# Substitutions in a nanobody directed at a bacterial heme NO-binding domain

A tryptophan, set on a helix between arginines, was the most distinctive residue of the site on the target, a bacterial heme NO-binding domain-containing protein. Every outcome below reflects a computed view of the interface, and neither structures nor binding were measured.

Target sequence: MKGIVFNLMEEAVSAEFGEETWDRLLDEAGLDGAYTSLGSYDDAEVVRLVEVASRILGIAPQDVLRWFGQRAMPLLVARYPQFFAPHASTRAFLLTLNSLIHPEVRKLYPGATPPVFDFDTSDSDTLVIGYNSARRLCALAEGFMQGAAAHYGQAARLTQPRCMHDGADKCVFHVQFTA

Starting nanobody: QVQLVESGGGLVQAGGSLRLSCAVSGRVSSLDSLGWFRQAPGKEREFVAGINRIGGKTYVADSAKGRFTISRDNAKNSVYLQMDSLKPEDTALYYCAAAEYILPEKWYRPELFLYWGQGTQVTVSS

Modelled complex:
Amino acid sequence: MKGIVFNLMEEAVSAEFGEETWDRLLDEAGLDGAYTSLGSYDDAEVVRLVEVASRILGIAPQDVLRWFGQRAMPLLVARYPQFFAPHASTRAFLLTLNSLIHPEVRKLYPGATPPVFDFDTSDSDTLVIGYNSARRLCALAEGFMQGAAAHYGQAARLTQPRCMHDGADKCVFHVQFTA
Amino acid sequence: QVQLVESGGGLVQAGGSLRLSCAVSGRVSSLDSLGWFRQAPGKEREFVAGINRIGGKTYVADSAKGRFTISRDNAKNSVYLQMDSLKPEDTALYYCAAAEYILPEKWYRPELFLYWGQGTQVTVSS
């Protein structure tokens, strides 16, 4: 996991819960918090932070991940407006993830391994999105999609007929956007 | 299936108080943006107050600021609107609304909310 992910987590937690809450998450997770954006860190450190946050907030780990994805998206827009500005809709933005956004992320953050999405675009109203990653972060991906929809001023209805956390081979999202 | 059920409406004299409740059921864990809207006869539905389920950021419309307070009880899956110093112009049908996520600065836009209750009537007599 690239250090920018932890930097975004710190910023999101600090903005909504205060810096003291971030320090508490680190202490209870047994982490020193010396994250630099270009550094690479064990994915288990994200898992430990999510588990501590789940306990402190009294919500499921998937809800923590969804929350983080939602709140990280405005922070990413502020850092990389050029990735978002060319698109008039969430659907248009999402369809660039594999071919444009993730290649640029790999250039900016050497060693980054962003997930690969499959898209079924056969229906103009419903975008079908497949997520399969060794990290198994379907809820984080869901949160990022909801945050992107919020950025473009759209409502997004997401359903998840298949999920890796329920024993499926990948997570599948059915996403409908309103005008 | 998400369901929202409002309660606590009624008739009250000007200057009085009411507390509205919204019970949320179904896939509640997926909903982070929760709010209250109101609609007077012949007017468009307007934003009153909003809250995040996680983190508890709140936003209150200028017409209600200082008089209305939004709160939540996540253990009961409920959202509340405390209305104090009520005026006749607060008379309306009050709706609870929810969505997975809306930027708080855009909560004033009812078209972004995906799930709605049937409403509870508030009538403020002069």
């Amino acid at each position: 996991m690239k250090g920018i992910v932890f930097n975004l987590m710190e910023e999101a937690v600090s903005a909504e819960f205060g810096e003291e809450t971030w320090d508490r998450l680190l202490d209870e997770a047994g982490l020193d918090g010396a994250y630099t954006s270009l550094g690479s860190y064990d994915d288990a450190e994200v898992v430990r932070l999510v588990e501590v946050a789940s306990r402190i907030l009294g919500i499921a780990p998937q809800d923590v991940l969804r929350w983080f994805g939602q709140r990280a998206m405005p922070l990413l827009v502020a850092r990389y407006p050029q990735f978002f500005a060319p698109h008039a809709s969430t659907r248009a933005f999402l369809l660039t993830l594999n071919s444009l956004i993730h290649p640029e992320v790999r250039k900016l953050y050497p060693g980054a391994t962003p997930p690969v999405f499959d898209f079924d675009t056969s229906d103009s109203d419903t975008l079908v999105i497949g997520y399969n990653s060794a990290r198994r972060l379907c809820a984080l991906a869901e949160g990022f999609m909801q945050g992107a929809a919020a950025h473009y001023g759209q409502a997004a209805r997401l359903t998840q007929p298949r999920c890796m956390h329920d024993g499926a081979d990948k997570c599948v999202f059915h996403v409908q956007f309103t005008a | 299936q998400v369901q929202l059920v409002e309660s606590g409406g009624g008739l009250v004299q000007a200057g009085g108080s009411l507390r509205l409740s919204c019970a949320v059921s179904g896939r509640v864990s997926s909903l982070d943006s929760l709010g209250w809207f109101r609609q007077a006869p012949g007017k468009e539905r307007e934003f009153v107050a909003g809250i995040n389920r996680i983190g508890g950021k709140t936003y209150v419309a200028d017409s209600a600021k200082g008089r209305f307070t939004i709160s939540r009880d996540n253990a009961k899956n409920s959202v509340y609107l405390q209305m104090d110093s009520l005026k006749p112009e607060d008379t309306a049908l009050y709706y609870c609304a929810a969505a997975e996520y809306i930027l708080p600065e855009k909560w004033y836009r009812p078209e972004l909310f995906l799930y709605w209750g049937q409403g509870t009537q508030v009538t403020v007599s002069s």

Residues are numbered sequentially along each chain, not by an antibody scheme. In the starting model, the binder's Asp32 in CDR1 formed a salt bridge with target Arg71. In CDR2, Arg53 paired with target Asp63, while Ile54 lay against target Ile59 and Trp67 and made a backbone hydrogen bond to Arg71. In CDR3, Tyr101 nestled among target Gln70, Arg71, Gln146, Gly147 and Ala150. From the same loop, Glu100 met target Gln146, Leu103 met Ala150, Leu112 met Gln154, and Leu114 met Ala155 and Arg157.

Each design was made by substituting binder residues in the working design, meaning the best one so far.

1. The first design combined Asp32→Ser with Gly55→Phe, and the prediction was greatly reduced binding. Asp32 had paired with target Arg71, while Gly55 in CDR2 had only grazed target Glu16 and Phe17. The variant could not be placed reliably, so its contacts were unknown. Serine lacks the charge for a salt bridge, and phenylalanine needs far more room than glycine, so either could have been responsible.

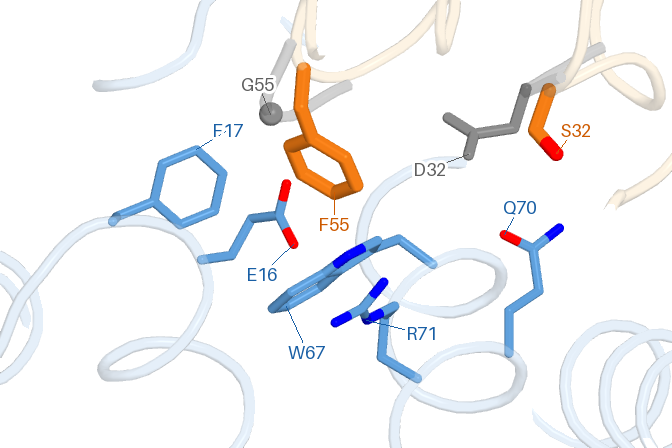
Gly55→Phe and Asp32→Ser, with old side chains in gray, new ones in orange, and target Glu16, Phe17, Trp67, Gln70 and Arg71 in blue. In every panel, a dashed line is a polar contact in that particular model; the text goes by what most predictions agree on, which may be fewer bonds.

2. Ile54→Gly with Glu100→Asp was computed to be strongly affinity-reducing. Glycine gave up the contacts with target Ile59 and Trp67 and the backbone bond to Arg71, and merely brushed Glu16. Asp100 stayed against target Gln146 and added a hydrogen bond to it. Uncovering the target's hydrophobic patch was therefore the likelier cause, although the substitutions were not tested separately.

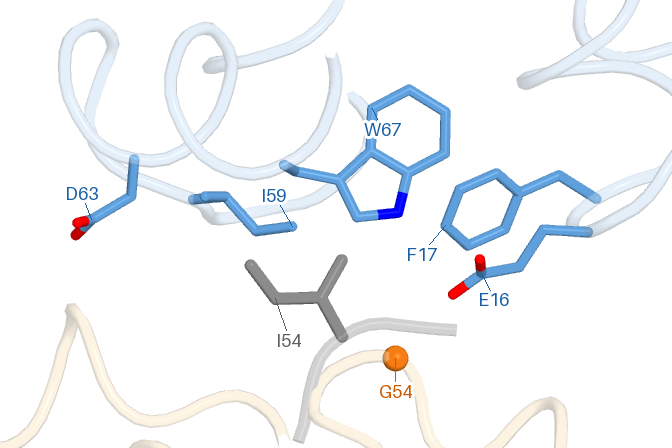
Ile54→Gly beside target Glu16, Phe17, Ile59, Asp63 and Trp67.

3. Gly55→Asp and Glu100→Phe gave what was predicted to be a far poorer binder than the working design. No dependable arrangement of the complex emerged. Aspartate may have brought negative charge too close to target Glu16, or a rigid ring may have fitted badly where Glu100 had rested on target Gln146.

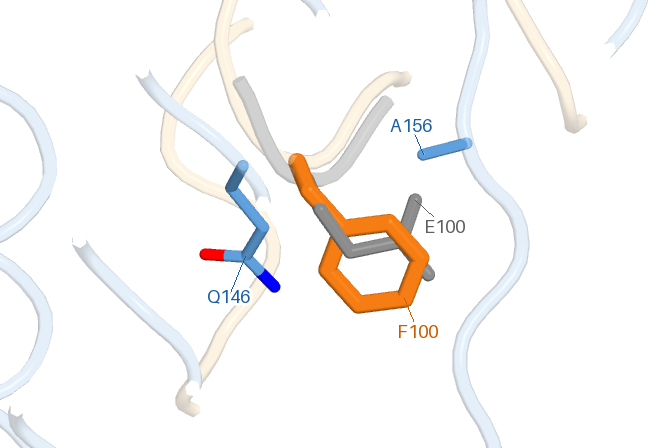
Glu100→Phe laid onto the earlier design's pose, near target Gln146 and Ala156.

4. Ile54→Met with Tyr101→Gly was expected to weaken the complex severely. The binder's position became uncertain. Glycine removed a ring that had touched five target residues on two helices, which seemed the more drastic change. Methionine kept position 54 hydrophobic, but its flexible chain might have matched target Ile59 and Trp67 less well than branched isoleucine.

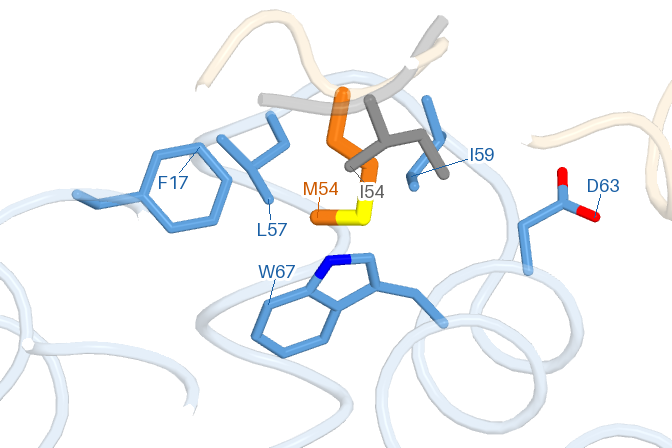
Ile54→Met among target Phe17, Leu57, Ile59, Asp63 and Trp67.

5. Next came Gly55→Ser and Tyr101→Val, for which the prediction was much weaker binding. Again the complex could not be modelled with confidence. Valine is hydrophobic but probably too short to reach from target Gln70 and Arg71 across to Gly147 and Ala150, as tyrosine had. A cost from serine could not be excluded, and the starting nanobody remained the working design.

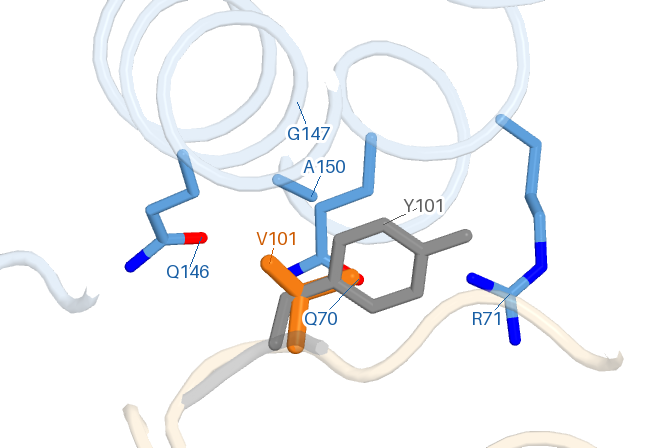
Tyr101→Val with target Gln70, Arg71, Gln146, Gly147 and Ala150.

6. Asn52→Val with Lys57→Asn, both in CDR2, was computed to be affinity-enhancing. Valine skimmed target Glu16 and Arg71 much as asparagine had, and Asn57 lightly touched Glu16 where lysine had made no lasting contact. The clearer changes lay elsewhere. Binder Glu100 gained a hydrogen bond to target Gln146, Leu103 reached target Pro74, and Lys106 bonded to the backbone of target His151, while Ile54 lost its backbone bond to Arg71. This suggested a small adjustment in how the loops sat. Both substitutions were carried forward.

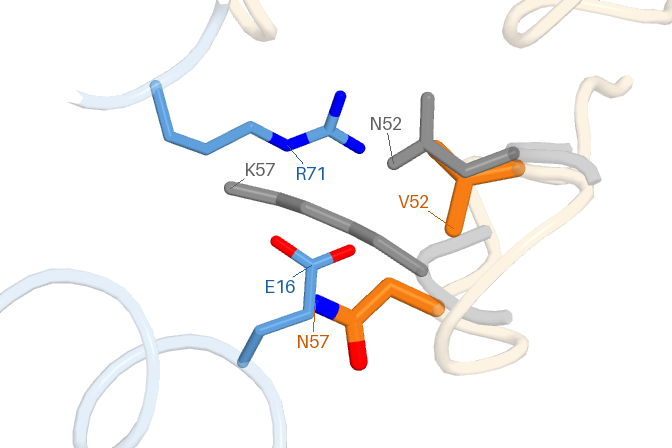
Asn52→Val and Lys57→Asn near target Glu16 and Arg71.

7. Val52→Ser and Leu103→Pro yielded a poorer predicted binder than the working design. Serine kept the faint contacts of valine, but proline held only target Ala150 and let go of Pro74. The hydrogen bonds from binder Glu100 and Lys106 disappeared, as did a contact between binder Glu111 and target Ala179. Proline's shorter reach and constrained backbone may have disturbed CDR3 more widely.

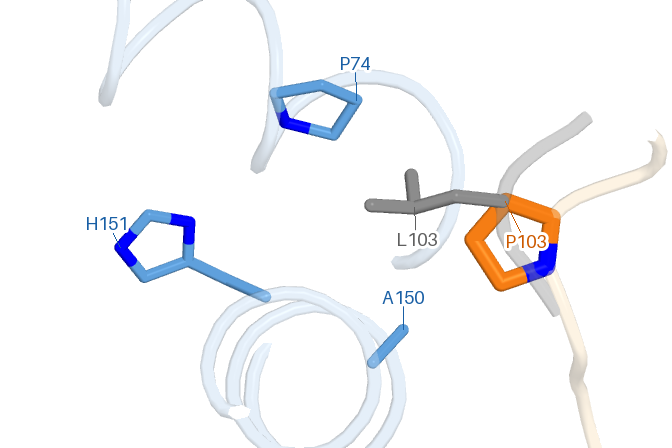
Leu103→Pro beside target Pro74, Ala150 and His151.

8. Asp32→Asn with Tyr115→Ile was expected to weaken the complex greatly. Asparagine, similar in shape to aspartate but neutral, exchanged the salt bridge with target Arg71 for a hydrogen bond to Gln70. At the end of CDR3, isoleucine lost tyrosine's glancing contact with target Arg157, and neighbouring Leu114 came away from target Ala156. The missing charge was a plausible cause, though the tyrosine may also have mattered.

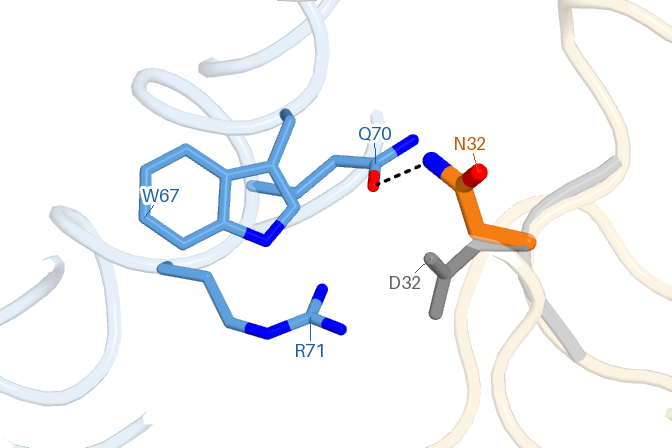
Asp32→Asn with target Trp67, Gln70 and Arg71.

9. For Ser29→Phe together with Tyr101→Ser, the prediction was a large loss of binding. Ser29 in CDR1 had sat at the fringe of target Asp63 and Arg66, whereas Tyr101 had been central. No trustworthy placement was found for the variant. A hydroxyl without the ring was probably no replacement for tyrosine, although added bulk at position 29 could have contributed.

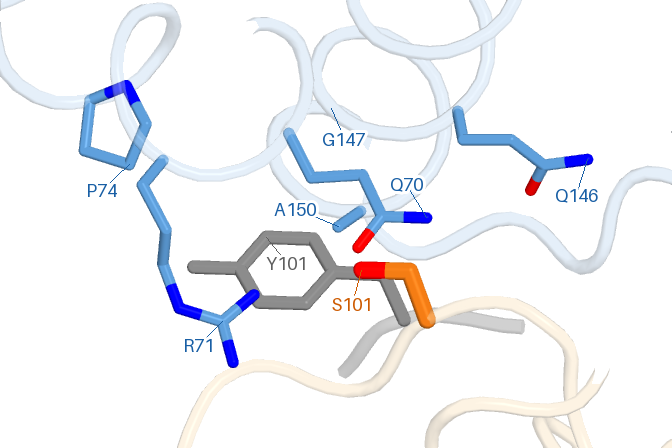
Tyr101→Ser among target Gln70, Arg71, Pro74, Gln146, Gly147 and Ala150.

10. Arg53→Phe with Tyr115→Ala was modelled as strongly affinity-reducing. Neither new side chain engaged the target consistently, so the salt bridge to Asp63 and the light touch on Arg157 were both gone. Binder Arg109 gained a hydrogen bond to the backbone of target Gly153, while Leu112 lost its contact with that glycine. The contacts did not reveal which substitution cost more.

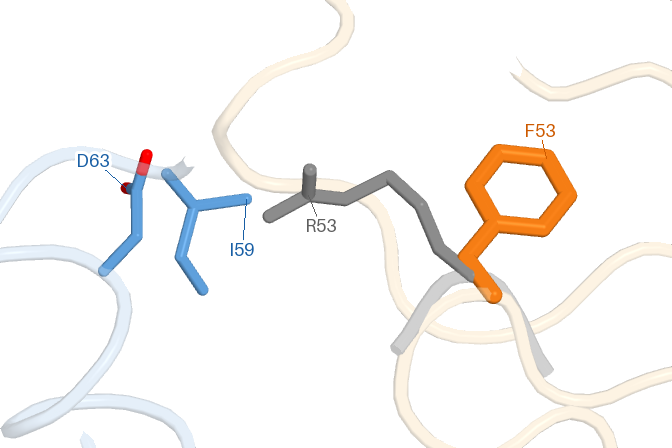
Arg53→Phe near target Ile59 and Asp63.

11. With Arg53→Ile and Leu112→Phe, the nanobody was predicted to bind less well than the working design. Isoleucine offered nothing in place of the salt bridge to target Asp63. Phenylalanine lay against target Gly153 and Gln154 just as leucine had, so its larger surface found no new partner on that loop. Binder Lys106 and Glu111 also parted from target His151 and Ala179, respectively, which may have added to the loss.

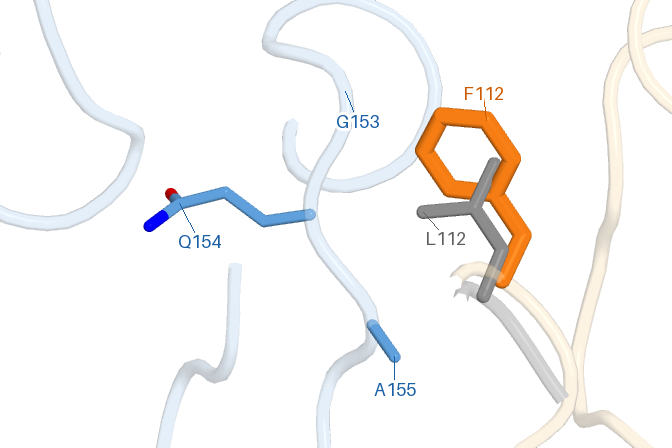
Leu112→Phe beside target Gly153, Gln154 and Ala155.

12. Val52→Trp with Glu111→Ile was expected to leave the complex much weaker. Tryptophan pressed against target Glu16 and Arg71, which valine had only skimmed, and isoleucine kept glutamate's contact with target Ala179. Binder Leu103, however, slipped off target Pro74. A bulky ring against two charged residues may have displaced the binder, but these modest contact changes did not fully explain so large a decline.

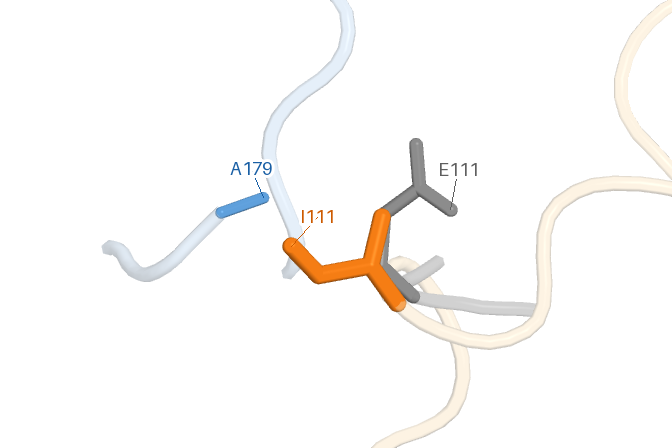
Glu111→Ile next to target Ala179.

13. Arg53→Asn was then paired with Glu100→Leu, and the prediction was enhanced binding. Asn53 made no stable contact, so the salt bridge to target Asp63 was dispensable in this combination. Leu100 gave up the hydrogen bond to target Gln146 but still lay against it, reached Ala156, and made a backbone hydrogen bond to Gln70. A medium-sized nonpolar side chain plausibly suited the alanine methyl group and the glutamine's carbon chain. Both substitutions entered the working design.

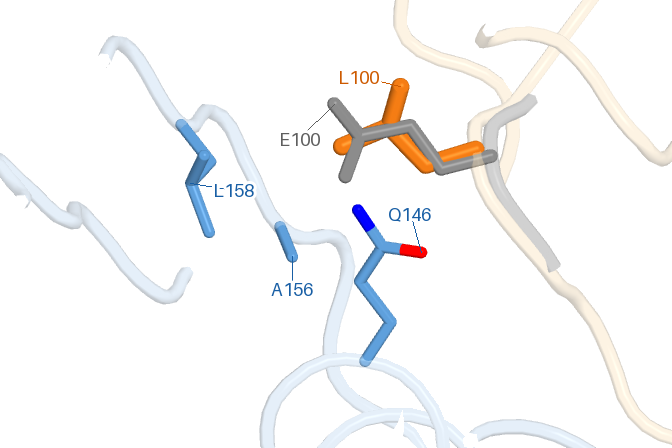
Glu100→Leu with target Gln146, Ala156 and Leu158.

14. Gly55→Leu with Leu100→Asn was computed to be sharply affinity-reducing. Asparagine retained the backbone bond to target Gln70 and the contact with Gln146 but lost Ala156, consistent with a preference for leucine's nonpolar tip. Leu55 settled against target Glu16 and Phe17, where glycine had scarcely reached Phe17. Meanwhile binder Ile54 left target Trp67 and Tyr101 left target Gln146, so the new contacts may have come at the expense of better ones.

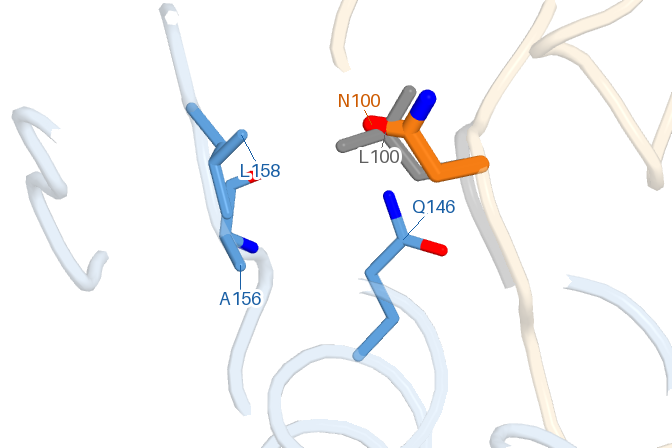
Leu100→Asn with target Gln146, Ala156 and Leu158.

15. Gly55→Asn and Tyr101→Asn produced a far poorer predicted binder than the working design. As with the earlier replacements of Tyr101, no reliable binding geometry was obtained. A small amide probably could not cover the surface between target Arg71 and Ala150. Replacing glycine near target Phe17 may also have crowded or strained CDR2.

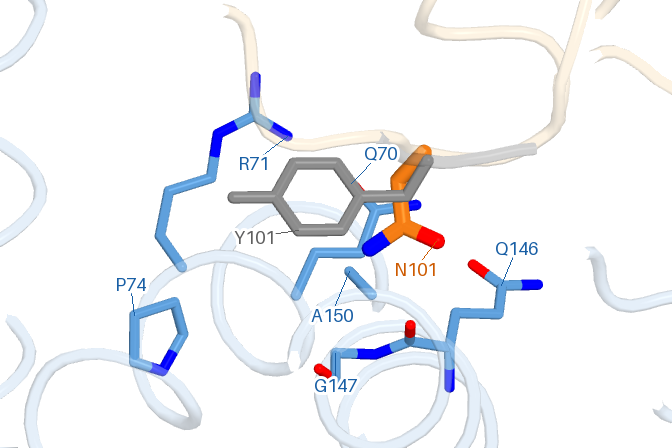
Tyr101→Asn laid onto the earlier design's pose, among target Gln70, Arg71, Pro74, Gln146, Gly147 and Ala150.

16. Asp32→Asn with Asn57→Lys was expected to weaken the complex. Asn32 again turned to target Gln70, bonding to it and resting against it in place of the salt bridge with Arg71. Lys57 lost the faint contact with target Glu16. Binder Leu100 also lost its backbone bond to Gln70, and Tyr101 and Leu103 withdrew from target Gln146 and Pro74, respectively. The charge pair may thus have helped to hold CDR3 in position.

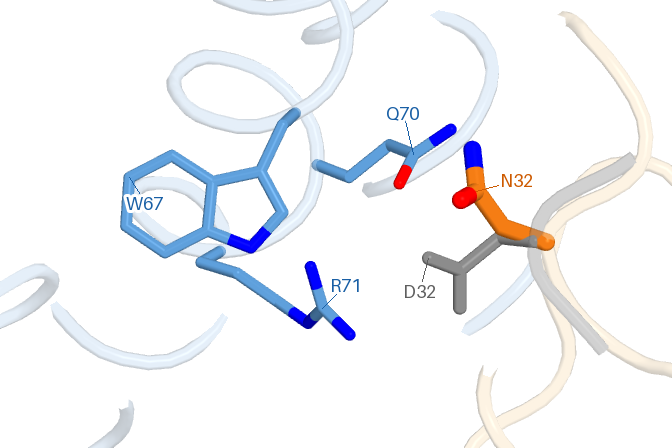
Asp32→Asn beside target Trp67, Gln70 and Arg71.

17. For Asn57→Lys combined with Leu114→Ala, the prediction was stronger binding. Lys57 again stood clear of target Glu16. Alanine gave up leucine's side-chain contacts with target Ala155, Ala156 and Arg157, but formed a backbone hydrogen bond to Arg157. Binder Tyr115 now leaned on that arginine, and Arg27 in CDR1 gained a hydrogen bond to target Gln160. The smaller side chain may have let CDR3 approach the target strand more closely. Because design 16 also carried Lys57, the difference between the two lay at positions 32 and 114. Both substitutions were kept.

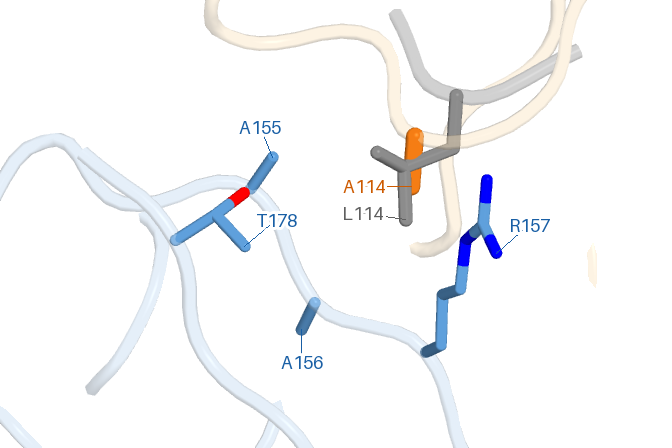
Leu114→Ala near target Ala155, Ala156, Arg157 and Thr178.

Design 17 was the best overall, with a confidently modelled interface and far better predicted binding than the start. It carried Asn52→Val, Arg53→Asn, Glu100→Leu and Leu114→Ala, position 57 having returned to lysine.

Final nanobody: QVQLVESGGGLVQAGGSLRLSCAVSGRVSSLDSLGWFRQAPGKEREFVAGIVNIGGKTYVADSAKGRFTISRDNAKNSVYLQMDSLKPEDTALYYCAAALYILPEKWYRPELFAYWGQGTQVTVSS

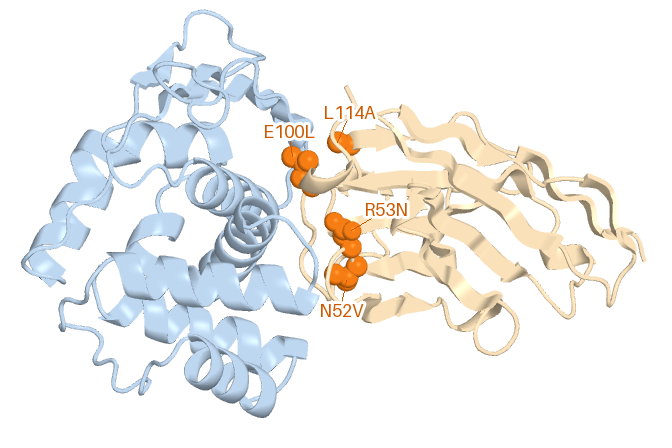
The whole final complex, with the target in pale blue, the binder in pale orange, and side chains that differ from the start as orange spheres.

For this target, the predictions favored a binder with three anchors: a negative charge at position 32 facing target Arg71, a branched hydrophobic residue at 54 on target Ile59 and Trp67, and a tyrosine at 101 spanning the helices that carry Arg71 and Ala150. Around these they favored leucine at 100 against target Gln146 and Ala156, leucine at 103 against target Pro74 and Ala150, and a compact valine at 52. Along the target strand bearing Arg157, the preferred arrangement was a small residue at 114 making a backbone hydrogen bond, followed by tyrosine at 115. The salt bridge from position 53 was not required.

The predictions disfavored designs that neutralized Asp32, stripped the side chain from Ile54, shrank Tyr101 or Tyr115, replaced Gly55, or placed tryptophan at 52 or proline at 103. Since substitutions always came in pairs, each of these preferences remained an inference, best supported where it recurred with different partners, as at binder positions 32, 55 and 101.